# Mutations at the interface between a nanobody and a bacterial transcriptional regulator

The starting design is a 125-residue nanobody directed at a helical surface of a transcriptional regulator from Gammaproteobacteria.

Target sequence: MSLPPLYALRAFEVAARVNSFSKAAEVLNITPGAVSRHVRTLEMWFDCELFKRQGPRVEISEAGRVLAGQLHEGFRSIEWACRAFRSEKPPVAAEGTQYAHHEMVA

Starting nanobody: EVQLVESGGGLVEAGGSLRLSCVASGLTFDRYSMAWFRQVPGQEREFVSHIGASGYYTYYADSVKGRFTISRDNAKNAMYLQMNELKPDDTAVYYCAALRPPVLGFRRPDKYDFWGQGTQVTVSS

Predicted structure:
């Protein structure tokens, strides 16, 4: 029923895809420390290691790779739903205000 | 009706290469994760490789890591297995399989929804 924080799930998935807390931070417009904190939040929530810290490097764990693969597909579905809704959104007929919406109700 | 059709199997000398293909129909291919399994008579199906629906994440059994490469082309509804540095121990029937994520146990055959009929790979010494 409950989920870990969605921001932490996204930060982890991006970090896994780019294999770098610094690069993930750039993608997300946050600091590398914030990425690291999000990852640790998930590690506490799942009670397992998602990234291994090897000196100055981070490397995703096997459990982390499995979780990241599943989250990637989940976020693809969310993105697809949002894009589809945006291009199919119907015009707002009850208002006199024009927005750039000419799509039908889904 | 969902169909998975493997091709590309055959006889090859040890050290050689083969490329397997799996073409899918009857499903929304880019929503399915895909895998290769293999089976030697008298043994259970063995996990070989898995690829996520987008193609971004790939996983390999330790016995094939570094020698085999899984890929997919979602525009063609196809998945591939490039098999390099083949060994006699790679001799088996290779099966294409599909599952709808999320499934954490994707190395287990019983998690897969659809299966092909298999293609024989024989590696001679």

Numbering runs sequentially along each chain, and mutations always refer to the nanobody. All structures and binding effects are computational estimates, with no experimental test behind them.

CDR2 supplies most contacts, meeting the target from Arg65 to Arg76 and at Arg17. CDR3 touches target Glu62, Val66 and Gln70, while CDR1 hydrogen-bonds to target Arg76. Each mutant is built from and compared with the reference, the best design so far.

## p.Ser54Pro

The predicted effect of p.Ser54Pro is weaker binding. In CDR2, Ser54 hydrogen-bonds to target His72 and Glu73, the latter also through its backbone. The mutant cannot be placed reliably, perhaps because proline lacks both a hydroxyl and a backbone NH.

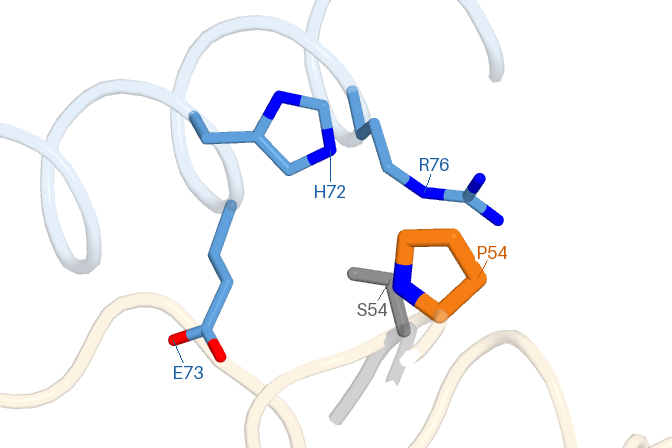
p.Ser54Pro beside target His72, Glu73 and Arg76, with the old side chain gray, the new one orange and target residues blue. Only one of the repeated predictions is pictured each time, with dashes for its possible hydrogen bonds; the text follows the consensus of the predictions, so the two can differ.

## p.Ala53Ser

With p.Ala53Ser, predicted binding improves greatly. Ala53 in CDR2 bonds to target Glu73 only through its backbone; serine adds a side-chain hydrogen bond, plausibly an ideal use of a small hydroxyl beside a carboxylate. Nanobody Tyr57 also gains a bond to target Glu13, while Tyr56 loses one to the target's Arg17 backbone. This mutant becomes the reference.

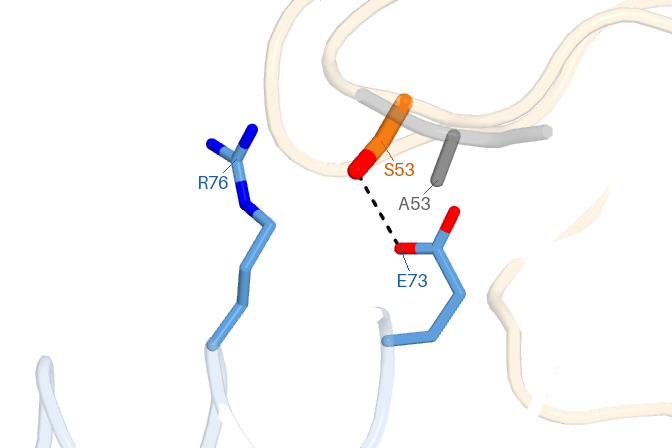
p.Ala53Ser with target Glu73 and Arg76.

## p.Pro102Gly

As for p.Pro102Gly, the nanobody is expected to bind worse. Pro102 in CDR3 rests against target Gln70, whereas glycine makes no lasting contact. Its neighbors Pro101 and Val103 let go of target Glu73 and Gln70, respectively, suggesting a slacker loop.

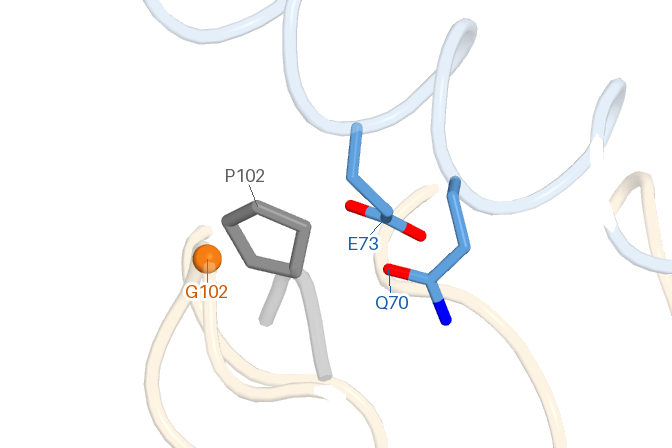
p.Pro102Gly with target Gln70 and Glu73.

## p.Pro102Phe

The expected effect of p.Pro102Phe is a loss of affinity. The ring meets target Glu73 and Gly74 instead of Gln70, and nanobody Val103 again loses its backbone bond to Gln70. Proline's hold on loop shape seems to matter more than bulk.

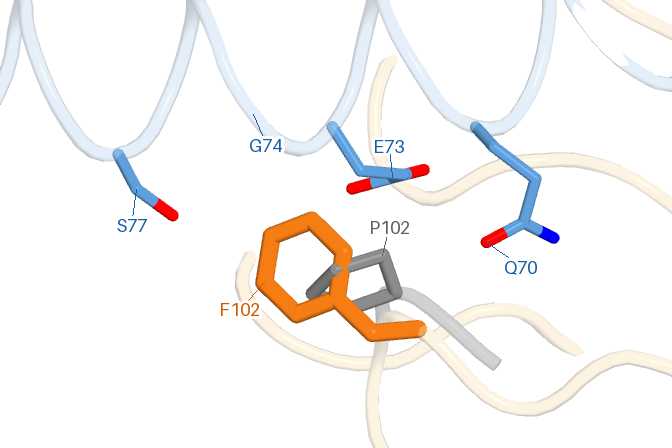
p.Pro102Phe with target Gln70, Glu73, Gly74 and Ser77.

## p.Ser53Thr + p.Tyr57Phe

With p.Ser53Thr + p.Tyr57Phe, modeled binding weakens. Thr53 retains the bonds to target Glu73 and adds one to Arg76. Phe57, also in CDR2, preserves the ring's packing but cannot hydrogen-bond to target Glu13. The missing hydroxyl is a plausible cause, although neither mutation is tested alone.

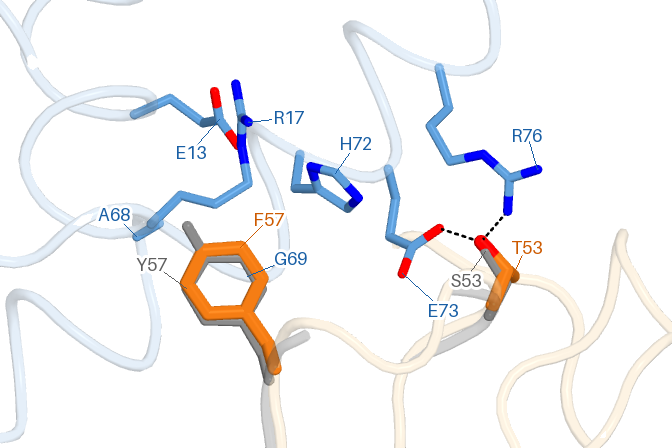
p.Ser53Thr + p.Tyr57Phe with target Glu13, Arg17, Ala68, Gly69, His72, Glu73 and Arg76.

## p.Ser53Lys

As for p.Ser53Lys, the nanobody is predicted to bind much worse, and no dependable pose emerges. Lysine could in principle pair with target Glu73, but it is probably too long for serine's place and brings positive charge near target Arg76.

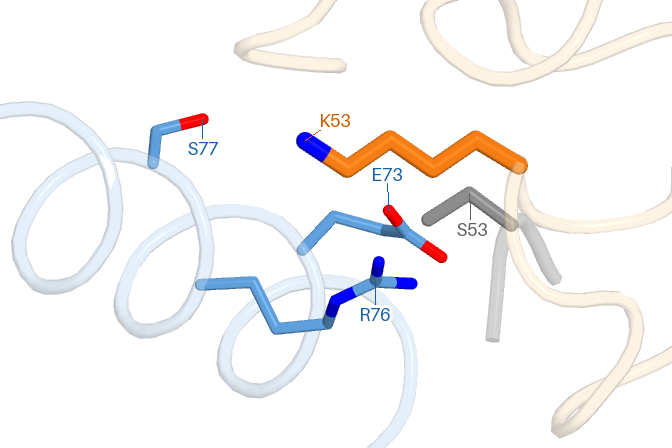
p.Ser53Lys with target Glu73, Arg76 and Ser77.

## p.Thr58Asn

The computed effect of p.Thr58Asn is little change in binding. Both residues hydrogen-bond to target Arg65 through the CDR2 backbone, so the choice of neutral side chain appears unimportant. The reference stays.

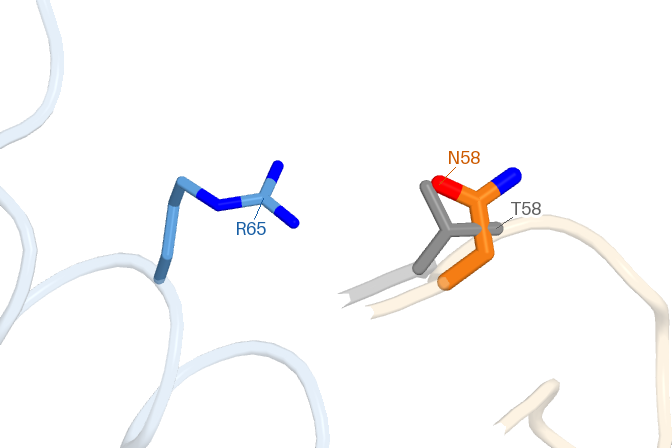
p.Thr58Asn with target Arg65.

## p.Ser53Ala + p.Asp113Ala

With p.Ser53Ala + p.Asp113Ala, predicted binding falls sharply. The side-chain bond to target Glu73 disappears, as does Tyr57's bond to target Glu13, despite new bonds from nanobody Arg31 and Ser54 to target Ser77 and Glu73. Position 113 in CDR3 has no stable target contact in either form. Undoing the earlier serine gain could explain the drop, though an indirect effect of Ala113 remains possible.

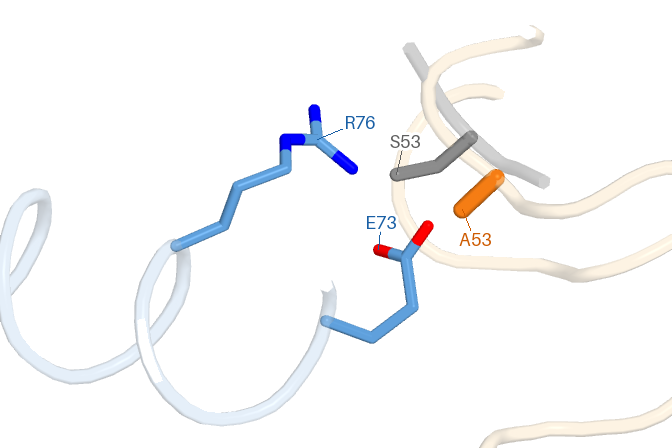
p.Ser53Ala with target Glu73 and Arg76.

## p.Tyr56Gln + p.Leu104Phe

As for p.Tyr56Gln + p.Leu104Phe, the nanobody is expected to bind better. Gln56 in CDR2 lies against target Arg17 and His72, as tyrosine does. In CDR3, Leu104 touches only target Gln70, whereas phenylalanine also reaches Val66 and Leu67, a hydrophobic patch suited to its ring. Both mutations enter the reference, their shares unresolved by this comparison.

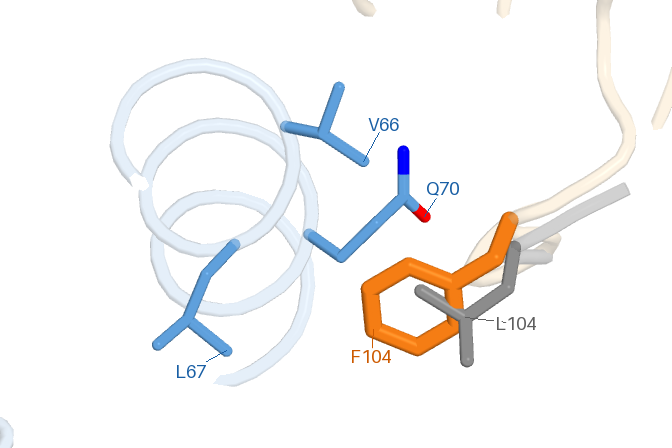
p.Leu104Phe with target Val66, Leu67 and Gln70.

## p.Tyr57Trp + p.Pro101Ser

The predicted effect of p.Tyr57Trp + p.Pro101Ser is weaker binding. Tryptophan still covers target Ala68, Gly69 and His72 but forfeits tyrosine's bonds to Glu13. Ser101 keeps proline's contact with target Glu73. Nanobody Ser33, Tyr59 and Phe104 also lose contacts, suggesting that the larger ring, a looser CDR3 or both disturb the fit.

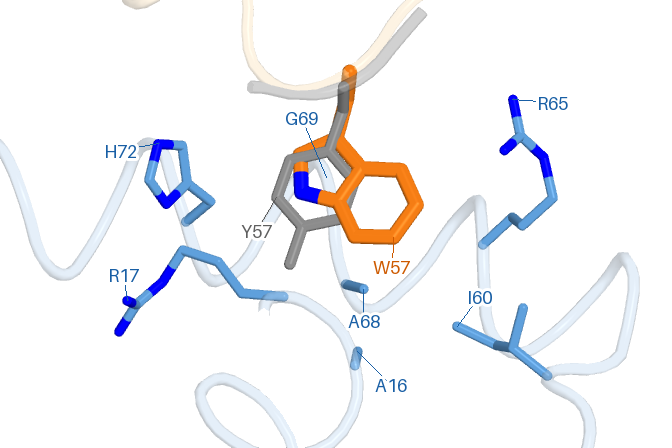
p.Tyr57Trp with target Ala16, Arg17, Ile60, Arg65, Ala68, Gly69 and His72.

## p.Tyr57Pro + p.Val103Phe

With p.Tyr57Pro + p.Val103Phe, modeled binding weakens severely and the pose becomes uncertain. Proline removes Tyr57's broad packing and its bonds to target Glu13. Phenylalanine adds bulk where Val103's backbone meets target Gln70. Either could be disruptive.

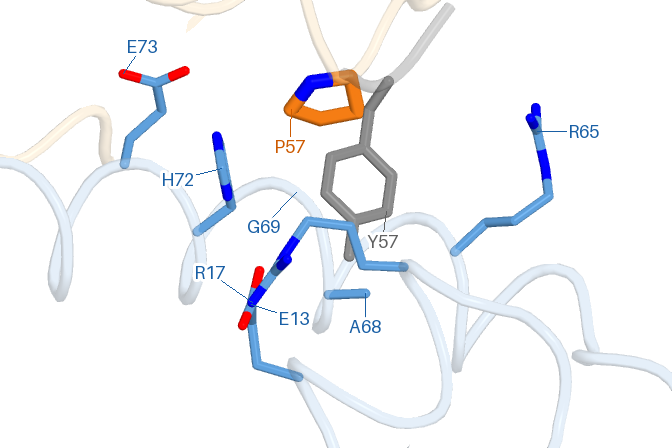
p.Tyr57Pro with target Glu13, Arg17, Arg65, Ala68, Gly69, His72 and Glu73.

## p.Ser33Gly + p.Ser54Asp + p.Thr58Asp

As for p.Ser33Gly + p.Ser54Asp + p.Thr58Asp, the nanobody is predicted to bind better. Asp54 keeps the hydrogen bond to target His72 and adds a salt bridge to Arg76. Asp58 supplements its backbone bond to target Arg65 with another salt bridge. Gly33 in CDR1 gives up a bond to target Glu73, while nanobody Tyr57 and Phe106 gain packing against target Arg65 and Val66. Charge complementarity probably drives the gain, and all three mutations join the reference.

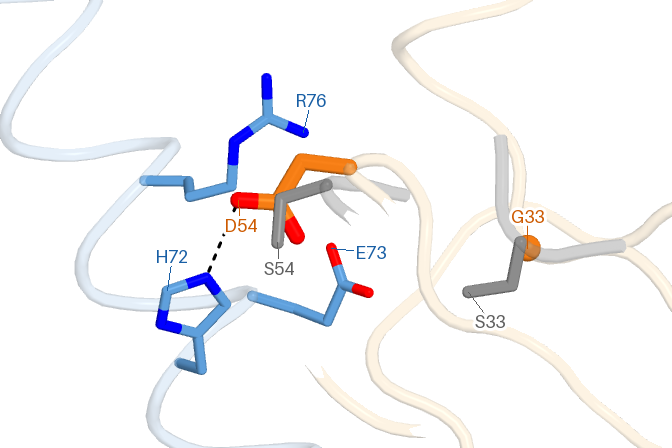
p.Ser54Asp and p.Ser33Gly with target His72, Glu73 and Arg76.

## p.Asp54Ser + p.Gln56Tyr + p.Phe104Leu

The expected effect of p.Asp54Ser + p.Gln56Tyr + p.Phe104Leu is reduced affinity. Ser54 cannot form the salt bridge to target Arg76, and Leu104 falls short of target Val66 and Leu67. Nanobody Phe106 also leaves Val66, while Tyr56 packs as glutamine does. The cost cannot be assigned to any one reversion.

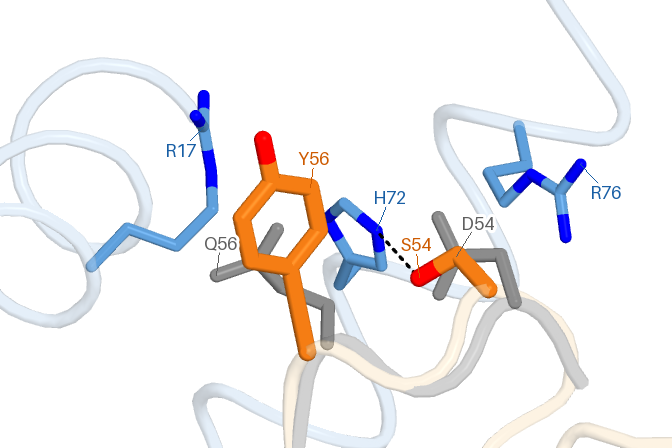
p.Asp54Ser and p.Gln56Tyr with target Arg17, His72 and Arg76.

## p.Ser53Arg + p.Tyr59Met + p.Phe104Tyr

With p.Ser53Arg + p.Tyr59Met + p.Phe104Tyr, predicted binding drops steeply, leaving no trustworthy pose. Arg53 echoes the long, positive lysine. Met59 in CDR2 lacks the hydroxyl that bonds to the target's Arg65 backbone, and Tyr104 brings a polar group toward target Val66 and Leu67. Any of these may contribute.

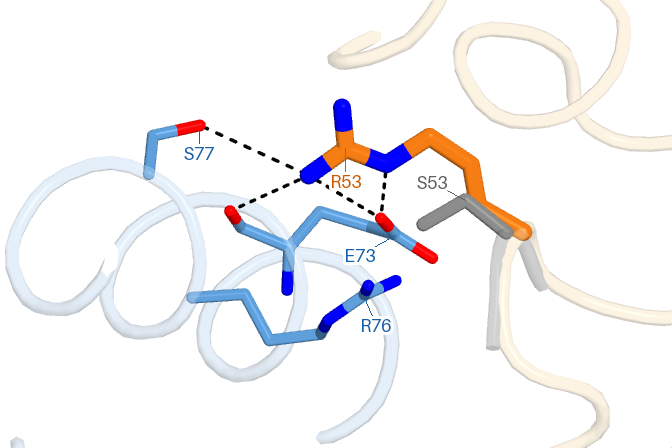
p.Ser53Arg with target Glu73, Arg76 and Ser77.

## p.Gln56Tyr

As for p.Gln56Tyr alone, the nanobody is expected to bind worse. Tyrosine keeps the packing against target Arg17 and His72 and even adds a hydrogen bond to the Arg17 backbone. Glutamine is therefore preferred here, for reasons the contacts do not reveal.

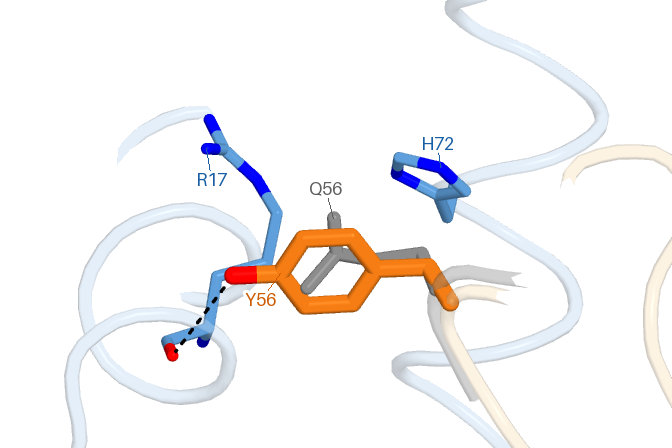
p.Gln56Tyr with target Arg17 and His72.

## p.Asp54Thr

The computed effect of p.Asp54Thr is weaker binding. Threonine still bonds to target His72 and lies against Arg76, but the salt bridge is gone, and nanobody Tyr57 loses contact with target Arg65. This single change supports a role for negative charge at position 54.

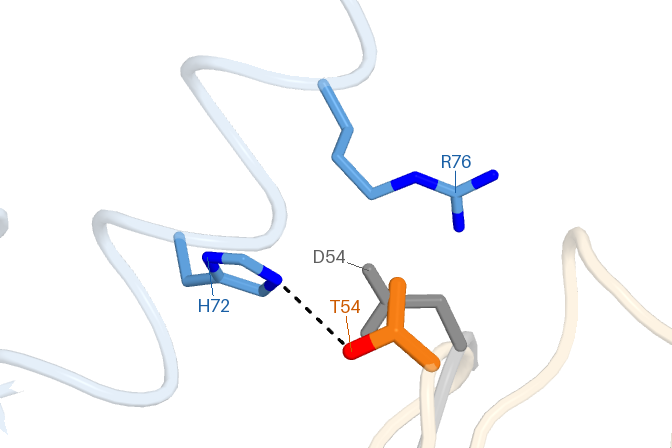
p.Asp54Thr with target His72 and Arg76.

## p.Tyr57Pro

With p.Tyr57Pro alone, modeled binding weakens drastically and no reliable placement is found. Proline can neither reach target Glu13 nor replace the ring spanning Arg65, Ala68, Gly69 and His72, and it may distort CDR2. It could thus account for the earlier double mutant's decline without p.Val103Phe.

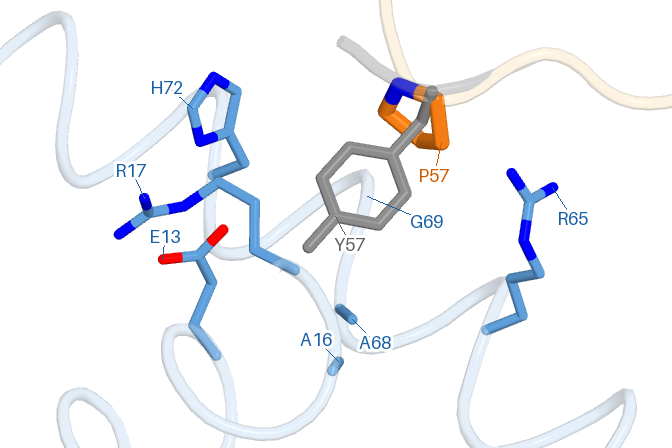
p.Tyr57Pro laid onto the earlier design's pose, with target Glu13, Ala16, Arg17, Arg65, Ala68, Gly69 and His72.

## p.Asp54Val + p.Phe104Trp

As for p.Asp54Val + p.Phe104Trp, the nanobody is predicted to bind far worse. Valine loses both the hydrogen bond to target His72 and the salt bridge to Arg76. Tryptophan keeps phenylalanine's partners, but nanobody Tyr59 and Phe106 lose packing against target Arg65 and Val66. Lost polar bonds and crowding may both be involved.

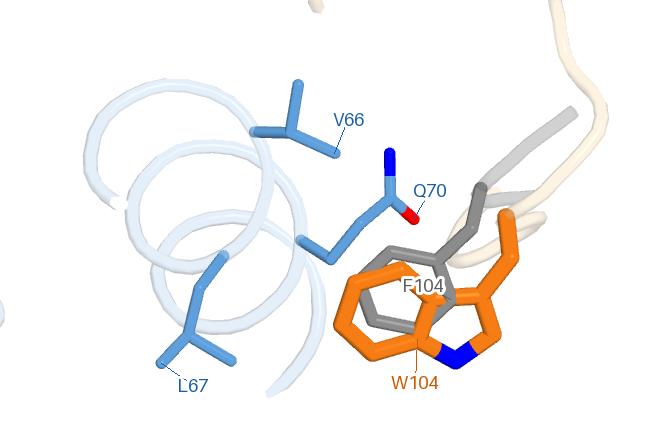
p.Phe104Trp with target Val66, Leu67 and Gln70.

## The final design and the target's preferences

The best design carries p.Ser33Gly + p.Ala53Ser + p.Ser54Asp + p.Tyr56Gln + p.Thr58Asp + p.Leu104Phe. Its interface is modeled with confidence, and its predicted binding far exceeds that of the starting design.

Final nanobody: EVQLVESGGGLVEAGGSLRLSCVASGLTFDRYGMAWFRQVPGQEREFVSHIGSDGQYDYYADSVKGRFTISRDNAKNAMYLQMNELKPDDTAVYYCAALRPPVFGFRRPDKYDFWGQGTQVTVSS

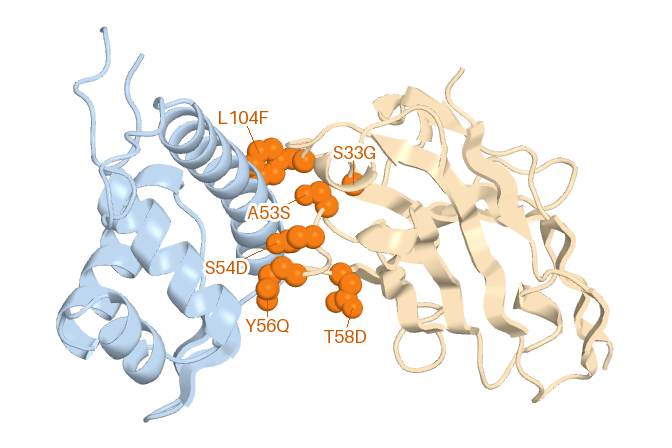
The final complex, with the target pale blue, the nanobody pale orange and side chains that differ from the start as orange spheres.

The predictions favor a polar CDR2 matched to the target's charges: a small serine at 53 for Glu73, aspartate at 54 for His72 and Arg76, and, on less direct evidence, aspartate at 58 for Arg65. Glutamine is preferred to tyrosine at 56. Tyr57 appears central, laying its ring over target Ala68, Gly69 and His72 and offering its hydroxyl to Glu13.

In CDR3, the models favor proline at 102 beside target Gln70 and, though never tested alone, phenylalanine at 104 against target Val66 and Leu67. Nanobody Tyr59, Phe106 and Arg107 retain their contacts with target Arg65, Val66 and Glu62. The predictions argue against long basic residues at 53, proline at 54 or 57, removing the charge at 54, and replacing Pro102 with glycine or phenylalanine.